The target is a bacterial HicB-like antitoxin of toxin-antitoxin system domain-containing protein.

Target sequence: MKTFRYPIVIEKAKYNYAAYCPDFPGCVATAKTIEEVQQQLTEALISHLENLKASNQPIPATKSQLGYIDIQIEIPAS

Starting nanobody, numbered sequentially along the chain: QVQLVESGGGSVQAGGSLRLSCAASGRTISDFIFAWFRQAPGKERENVAVIRADGGRTYYAESVKGRFTISRDNAKNTVYLQMNSLKPEDTAVYYCAAKDSIIPGKLGPNHADYWGQGTQVTVSS

Predicted complex (target, then binder):
């Protein structure tokens, strides 16, 4: 059993959450909670990677890294 | 209940262009995520392009970037795939897939809320 780590992005949508993986943009999930959307995306990625394995294709390493930056701007008082 | 019907497939010589359409019926598509997938004989289905509901944000497979454009027309309830500079390697059955962004679930090569029947694209040398 090998572990493959991929960064994901979770976005707050109008009614719920959406999640995607930059390395596999065709895999998208939606759900009402962050925990559920992570689980749904995990299942989509597992299915995709199993397809690659069944086709004797290598499982790719991530080409993505998440980062955070702090931006300081002034907001006018109301 | 949503039904997806692809059209616009056919045969074209390399370097040519085709425009695929995916007409949706049953519901308006403003809250749907759409994707085009393709499958060549003997190969697994692969993602070609995705268009999100919010703002129409798009994603493309590396093999089609710069050549293919996914778009949507919510007034016509239709999603398009403009395919330019076609290559023999683009020969495949092209499938439209949709995910209702409101319903929990996922979109991927083997998962969608709705699938079209597929349309054949053949690119000859």
């Amino acid at each position: 059993m090998k572990t493959f780590r991929y960064p994901i992005v979770i976005e707050k949508a109008k009614y719920n959450y959406a999640a995607y993986c930059p390395d596999f943009p065709g895999c998208v999930a939606t759900a009402k909670t962050i925990e559920e959307v992570q689980q749904q995306l995990t299942e989509a990625l597992i299915s995709h990677l199993e397809n690659l394995k069944a086709s004797n294709q290598p499982i790719p390493a991530t080409k993505s890294q998440l980062g955070y930056i702090d931006i300081q701007i002034e907001i006018p008082a109301s | 209940q949503v039904q997806l019907v692809e059209s616009g497939g056919g045969s074209v010589q390399a370097g040519g262009s085709l425009r695929l359409s995916c007409a949706a019926s049953g519901r308006t598509i403003s809250d749907f995520i759409f994707a085009w997938f393709r499958q060549a004989p003997g190969k697994e289905r692969e993602n070609v392009a995705v268009i999100r509901a919010d703002g129409g944000r798009t994603y493309y497979a590396e093999s089609v970037k710069g050549r293919f454009t996914i778009s949507r027309d919510n007034a016509k309830n239709t999603v398009y795939l403009q395919m330019n500079s076609l290559k023999p390697e683009d020969t495949a059955v092209y499938y439209c897939a949709a995910k209702d962004s409101i319903i929990p679930g996922k979109l991927g090569p083997n998962h969608a809320d709705y699938w079209g029947q597929g349309t054949q694209v053949t690119v000859s040398s």

All structures here are computed rather than measured, so every effect on binding should be read as a prediction.

The variant V50S/G105S is predicted to bind worse than the starting design. Binder V50, in CDR2, only grazes target P25 and G26, while G105, in CDR3, makes a backbone-to-backbone hydrogen bond with target T30. A side chain at 105 may crowd that close approach, but the variant cannot be placed reliably and the two substitutions cannot be separated. The starting design remains the baseline.

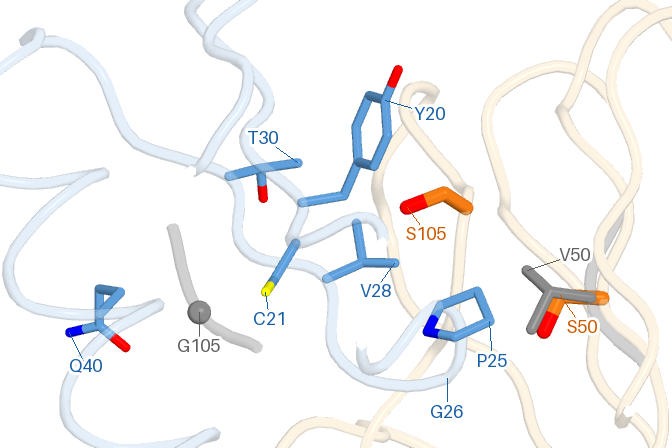
V50S/G105S laid onto the baseline pose near target P25, G26 and T30, with old side chains gray, new ones orange and target residues blue. Dashes in these pictures mark polar contacts in a single prediction; the text counts only contacts that most of the models share.

With H111N, predicted affinity is essentially unchanged. Histidine and asparagine at this CDR3 position both just brush S47 on the target helix. Elsewhere, binder E44 gains packing against target N51, and binder P109 against target H48, without a net benefit. H111 is kept.

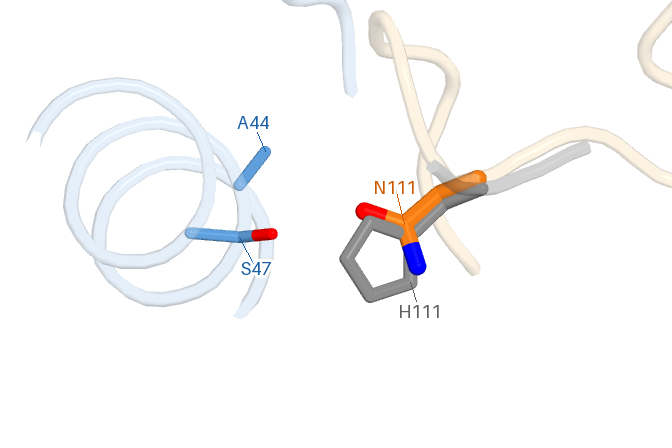
H111N with target A44 and S47.

R57F/D100Y ranks lower than the baseline. Binder R57, in CDR2, forms a salt bridge with target E11 that phenylalanine cannot make, and D100, in CDR3, has only marginal contact with target T30. Losing the charge pair is a plausible cost, though the bulky tyrosine could also contribute, and the variant has no dependable pose to show which. Neither is kept.

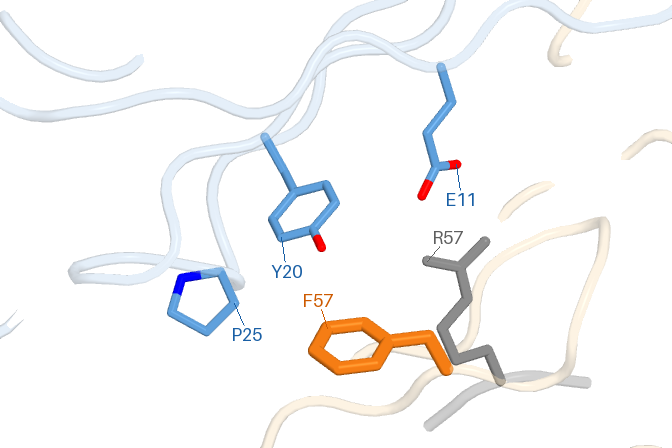
R57F with target E11, Y20 and P25.

The pair R57S/P104L is predicted to weaken binding. Serine is uncharged and too short to replace the arginine's reach to target E11, while leucine enlarges a CDR3 residue that rests against target A31. The modeled docking is uncertain, so either change could be responsible. The baseline stands.

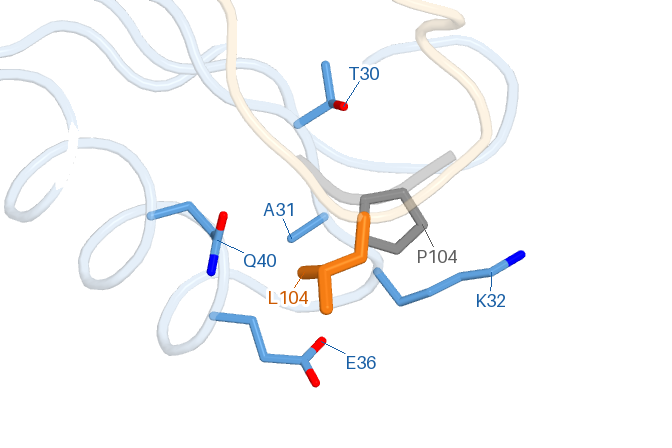
P104L with target A31, E36 and Q40.

Predicted affinity decreases with I102W/I103V. In the baseline CDR3, I102 packs against target Y15 and hydrogen-bonds through its backbone to target N16, and the backbone of I103 bonds to target T30. Tryptophan may be too large beside the Y15 loop, or valine may support CDR3 less well. No reliable complex emerges, and both are dropped.

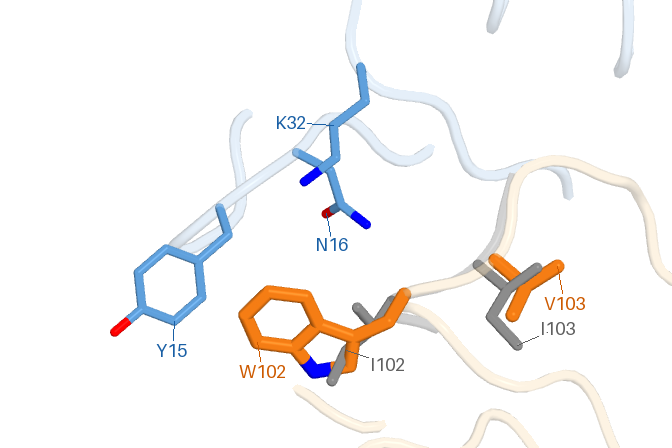
I102W/I103V with target Y15, N16 and K32.

H111K is predicted to bind worse, and its position on the target is unresolved. The histidine's faint contact with target S47 does not explain this. Since asparagine is tolerated here, the length or charge of lysine may be the difficulty. The baseline is unchanged.

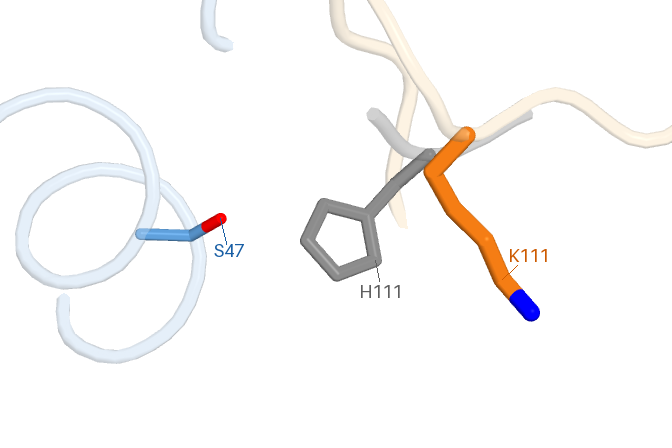
H111K with target S47.

P104S is predicted to strengthen binding greatly. Serine preserves the proline's packing against target A31 and adds a hydrogen bond to E36 on the target helix, while binder K106 gains packing against target Q40. A small hydroxyl-bearing side chain appears to suit a spot next to a carboxylate, and removing the proline ring may also let CDR3 settle more comfortably. This variant becomes the baseline.

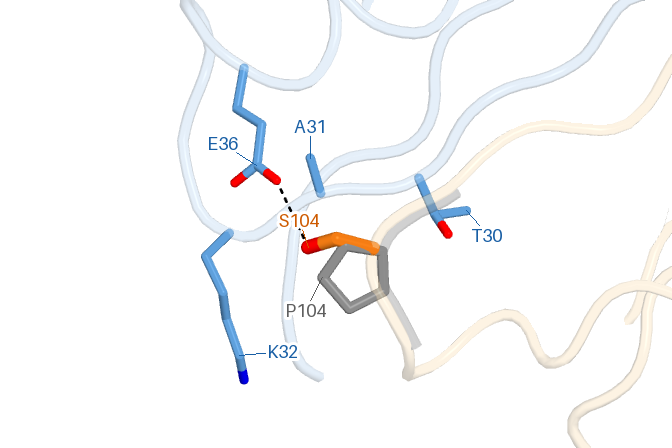
P104S with target T30, A31 and E36.

Against this baseline, D54E/I103G ranks lower. In CDR2, D54 sits close to the like charge of target E11, whereas E54 packs against target A13 and hydrogen-bonds to the backbone of target K14. G103 keeps the backbone bond to target T30. However, binder S101 loses its own backbone bond to T30, and binder V50 and K106 lose packing against target G26 and Q40, respectively. Glycine may loosen CDR3 enough to outweigh any gain at 54. Neither is retained.

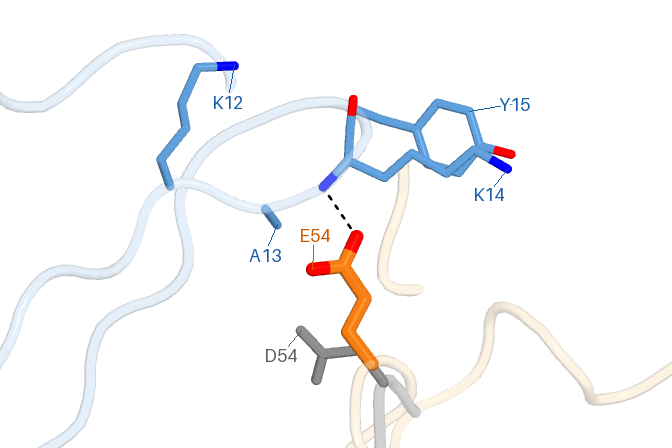
D54E with target A13, K14 and Y15.

K106Y sharply decreases predicted affinity. The CDR3 lysine lies against target A29, Q40, E43 and A44, hydrogen-bonding to Q40 and forming a salt bridge with E43. Tyrosine gives up the charge and puts a rigid ring between the target's strand and helix, which the loop may not accommodate in this sequence context. The variant finds no convincing pose, and K106 stays.

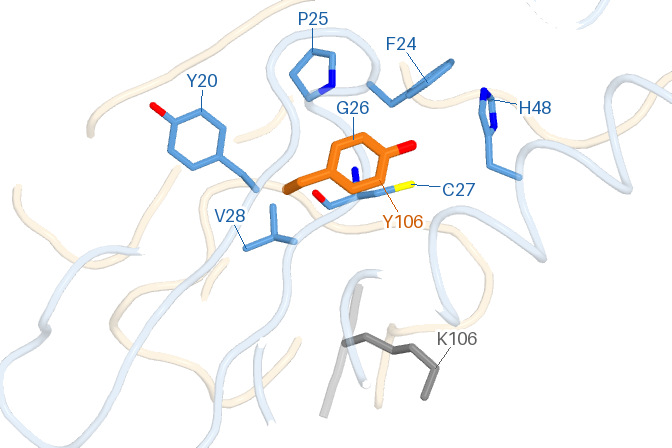
K106Y laid onto the baseline pose near target G26, C27, V28 and H48.

R57F/L107P is predicted to bind far worse. Besides removing the salt bridge from binder 57 to target E11, it alters a CDR3 residue whose backbone pairs with that of target V28. Proline has no amide hydrogen and restricts the backbone, so it could disrupt this strand-like pairing. With no trustworthy pose, both substitutions remain suspect, and neither is kept.

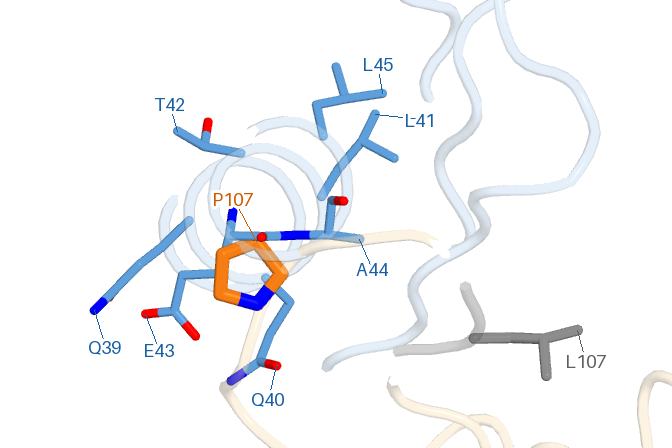
L107P laid onto the baseline pose near target Q40, E43 and A44.

Predicted affinity increases with I102L/N110Y. Leucine keeps the packing against target Y15 but not the backbone bond to N16. At CDR3 position 110, tyrosine trades hydrogen bonds to target S47 and N51 for packing against N51. Binder E44 gains packing against target S55, while the binder's V50, S101 and K106 lose packing on G26, a backbone bond to T30 and packing on Q40, respectively. These contacts do not readily explain the gain, though a ring covering the helix surface may be worth more than exposed hydrogen bonds. Both substitutions enter the baseline.

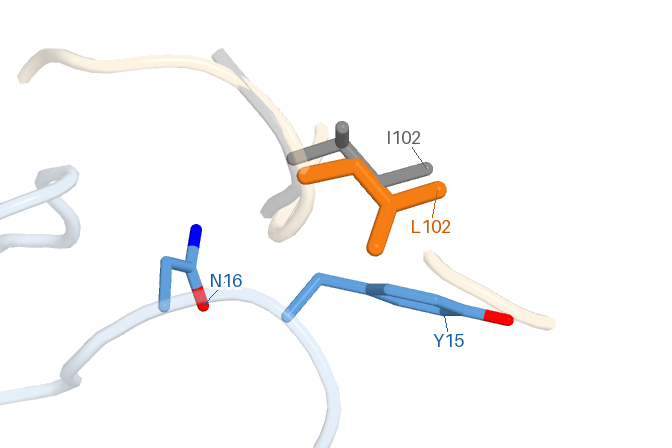
I102L with target Y15 and N16.

R52L/Y110N is predicted to weaken binding. In CDR2, the salt bridge from R52 to target E11 gives way to a glancing leucine contact. N110 recovers its hydrogen bonds to target S47 and N51 in place of the ring's packing. Binder Y59 gains packing against target Y20 and binder S101 regains its bond to T30, while binder E44 leaves target S55. The lost charge pair, the lost ring or both probably outweigh the gains, and the baseline holds.

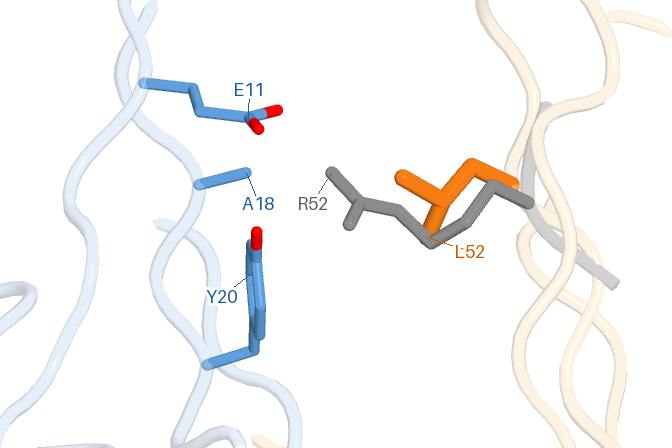
R52L with target E11, A18 and Y20.

The variant R52V/K106S ranks lower. V52 makes no lasting contact with the target, and S106 reaches only target A29, giving up the lysine's contacts with Q40, E43 and A44. Binder E44, P109 and Y110 also lose packing against the target helix at H48 and N51, although binder Y59 and S101 gain contacts with target Y20 and T30. The short side chains seem to leave both E11 and the helix poorly engaged. Neither is carried forward.

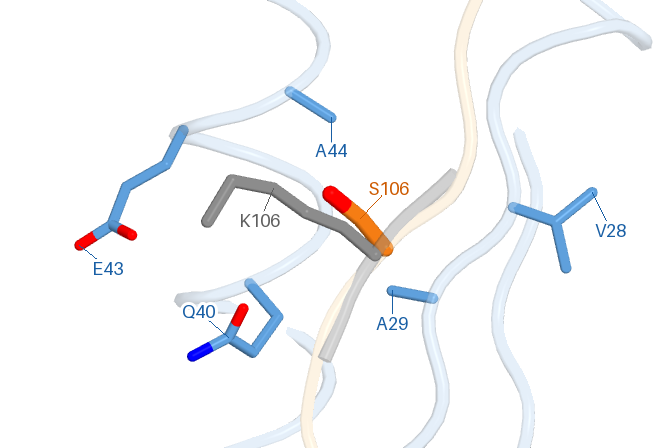
K106S with target A29, Q40, E43 and A44.

S101L/L107Y is predicted to bind much worse. In the baseline CDR3, the backbone of S101 bonds to target N16, and L107 both packs against target V28 and pairs with its backbone. Larger side chains at either site could push the loop out of register with the target strand, but the variant's placement is too uncertain to confirm this. Both are discarded.

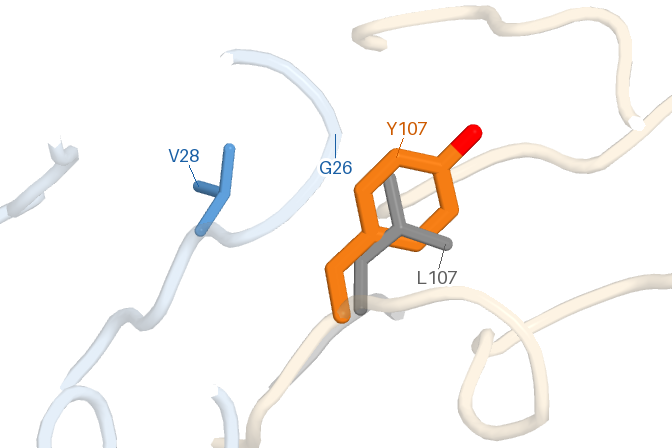
L107Y with target G26 and V28.

K106Y/G108S is predicted to strengthen binding. Y106 packs against target A29, E43 and A44, without the lysine's hydrogen bond to Q40 or salt bridge to E43. S108 lightly touches target C27 as well as the G26 that glycine grazes. Binder Y59 gains packing against target Y20, and binder S101 its backbone bond to T30, while binder E44 loses packing against target N51.

The small alanines plausibly leave room for a ring, yet K106Y alone ranks far lower on an earlier baseline. The difference could come from S108, from L102 and Y110, or from their combination, and no variant separates these. The pair joins the baseline.

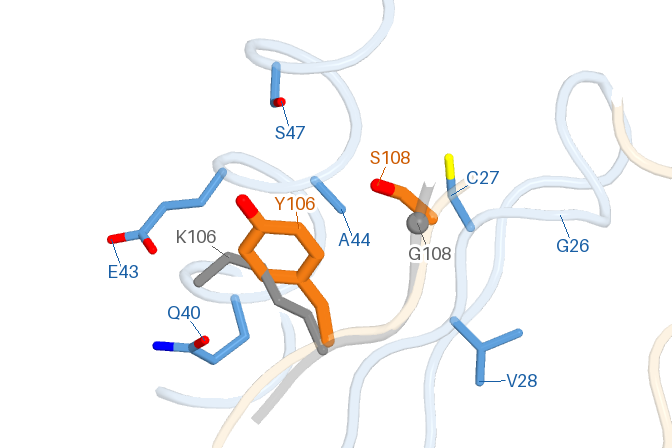
K106Y/G108S with target G26, C27, E43 and A44.

With R57S/D100Y, predicted affinity decreases steeply. The binder again loses the R57 salt bridge to target E11, and tyrosine replaces an aspartate that hardly meets target T30. No reliable pose results. Every variant lacking R57 ranks lower, which suggests the charge matters, although each carries a second substitution. The baseline is retained.

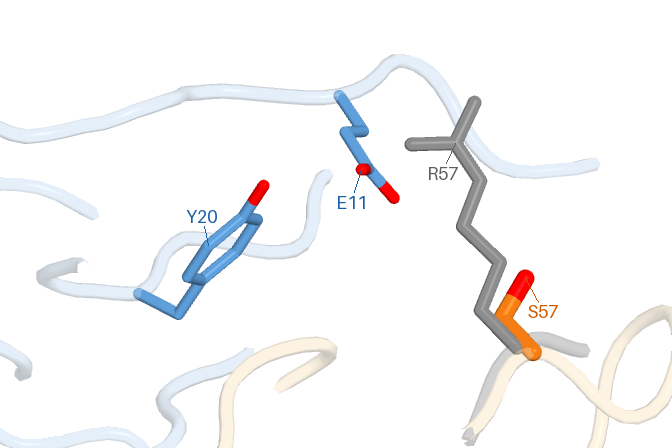
R57S laid onto the baseline pose near target E11 and Y20.

V50G/K99S ranks far lower. Binder V50 skims target P25, G26 and V28, and K99, in CDR3, hydrogen-bonds to target T30. Serine is probably too short to keep that bond, and glycine may remove support beneath the binding loops. The model gives no firm placement to distinguish these effects, and neither is adopted.

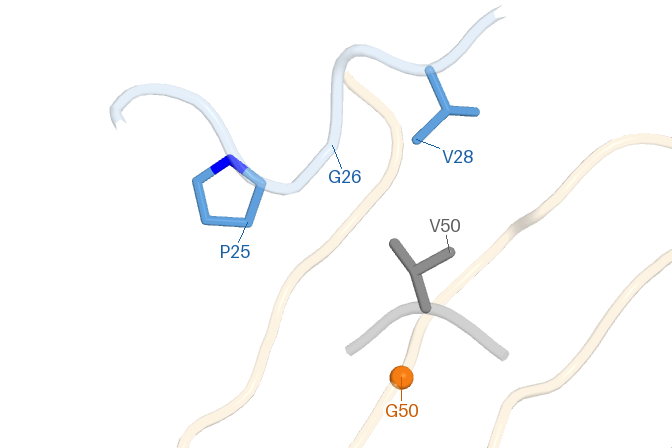
V50G with target P25, G26 and V28.

Y106W is predicted to bind far worse, with no well-defined complex. The binder's tyrosine fits against target A29, E43 and A44, and the larger indole may exceed the space between strand and helix. Because this is a single substitution, the loss belongs to position 106. Y106 stays.

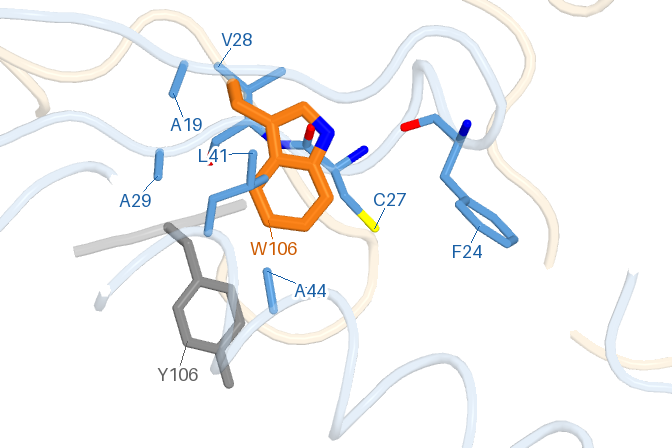
Y106W laid onto the baseline pose near target V28, A29, L41 and A44.

S108Y/Y110K is predicted to weaken binding severely. It places a large ring where the binder's serine only brushes target G26 and C27, and swaps the ring that packs against target N51 for a flexible, charged chain. Crowding at 108 and lost packing at 110 are both plausible, but the pose is unresolved. The baseline is kept.

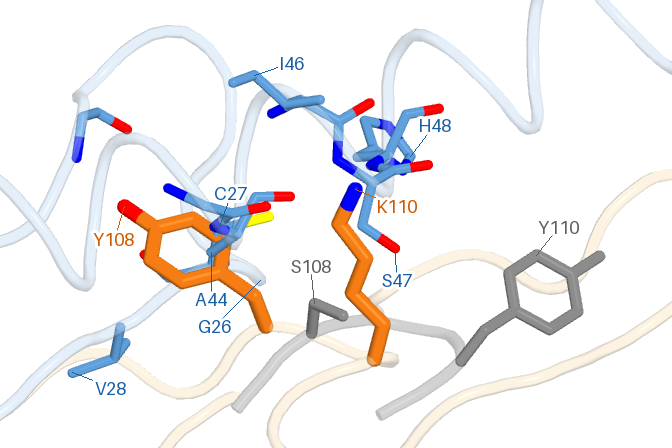
S108Y/Y110K laid onto the baseline pose near target G26, C27, S47 and H48.

The best design overall carries I102L/P104S/K106Y/G108S/N110Y. It ranks far higher than the starting nanobody, and its interface is modeled with confidence.

Final sequence: QVQLVESGGGSVQAGGSLRLSCAASGRTISDFIFAWFRQAPGKERENVAVIRADGGRTYYAESVKGRFTISRDNAKNTVYLQMNSLKPEDTAVYYCAAKDSLISGYLSPYHADYWGQGTQVTVSS

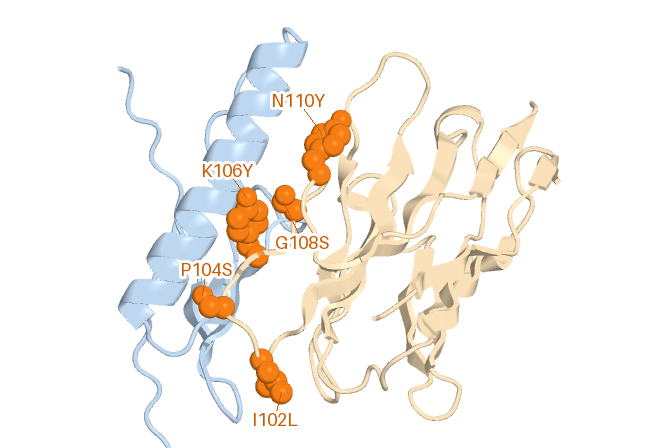
The whole final complex, with the target pale blue, the binder pale orange and side chains that differ from the start as orange spheres.

The predictions favor a binder whose CDR3 runs along the target's V28 to A31 strand. The backbones of binder S101, I103 and G105 bond to target T30, as does K99, and L107 pairs with target V28. Beside this stretch, the clearest gain comes from a small hydrogen-bonding side chain at binder 104, with serine reaching target E36. Leucine at binder 102 covers target Y15, and tyrosine at 110 lies against target N51, though these two are supported only as a pair.

Binder 106 appears to need enough length to reach target E43 and A44. Lysine serves, and tyrosine is favored in the company of L102, S108 and Y110. In CDR2, the predictions favor keeping R52 and R57 against the acidic target E11, with binder Y59 packing against target Y20 and framework N47 against target G26.

The predictions argue against tryptophan at binder 106 and lysine at 111. Less certainly, because the evidence comes from paired substitutions, they also disfavor removing either CDR2 arginine, shortening residues 50, 99, 103 or 106, placing proline at 107, and adding bulk along the closely fitted CDR3 at 100, 101, 102, 104, 105, 107 or 108.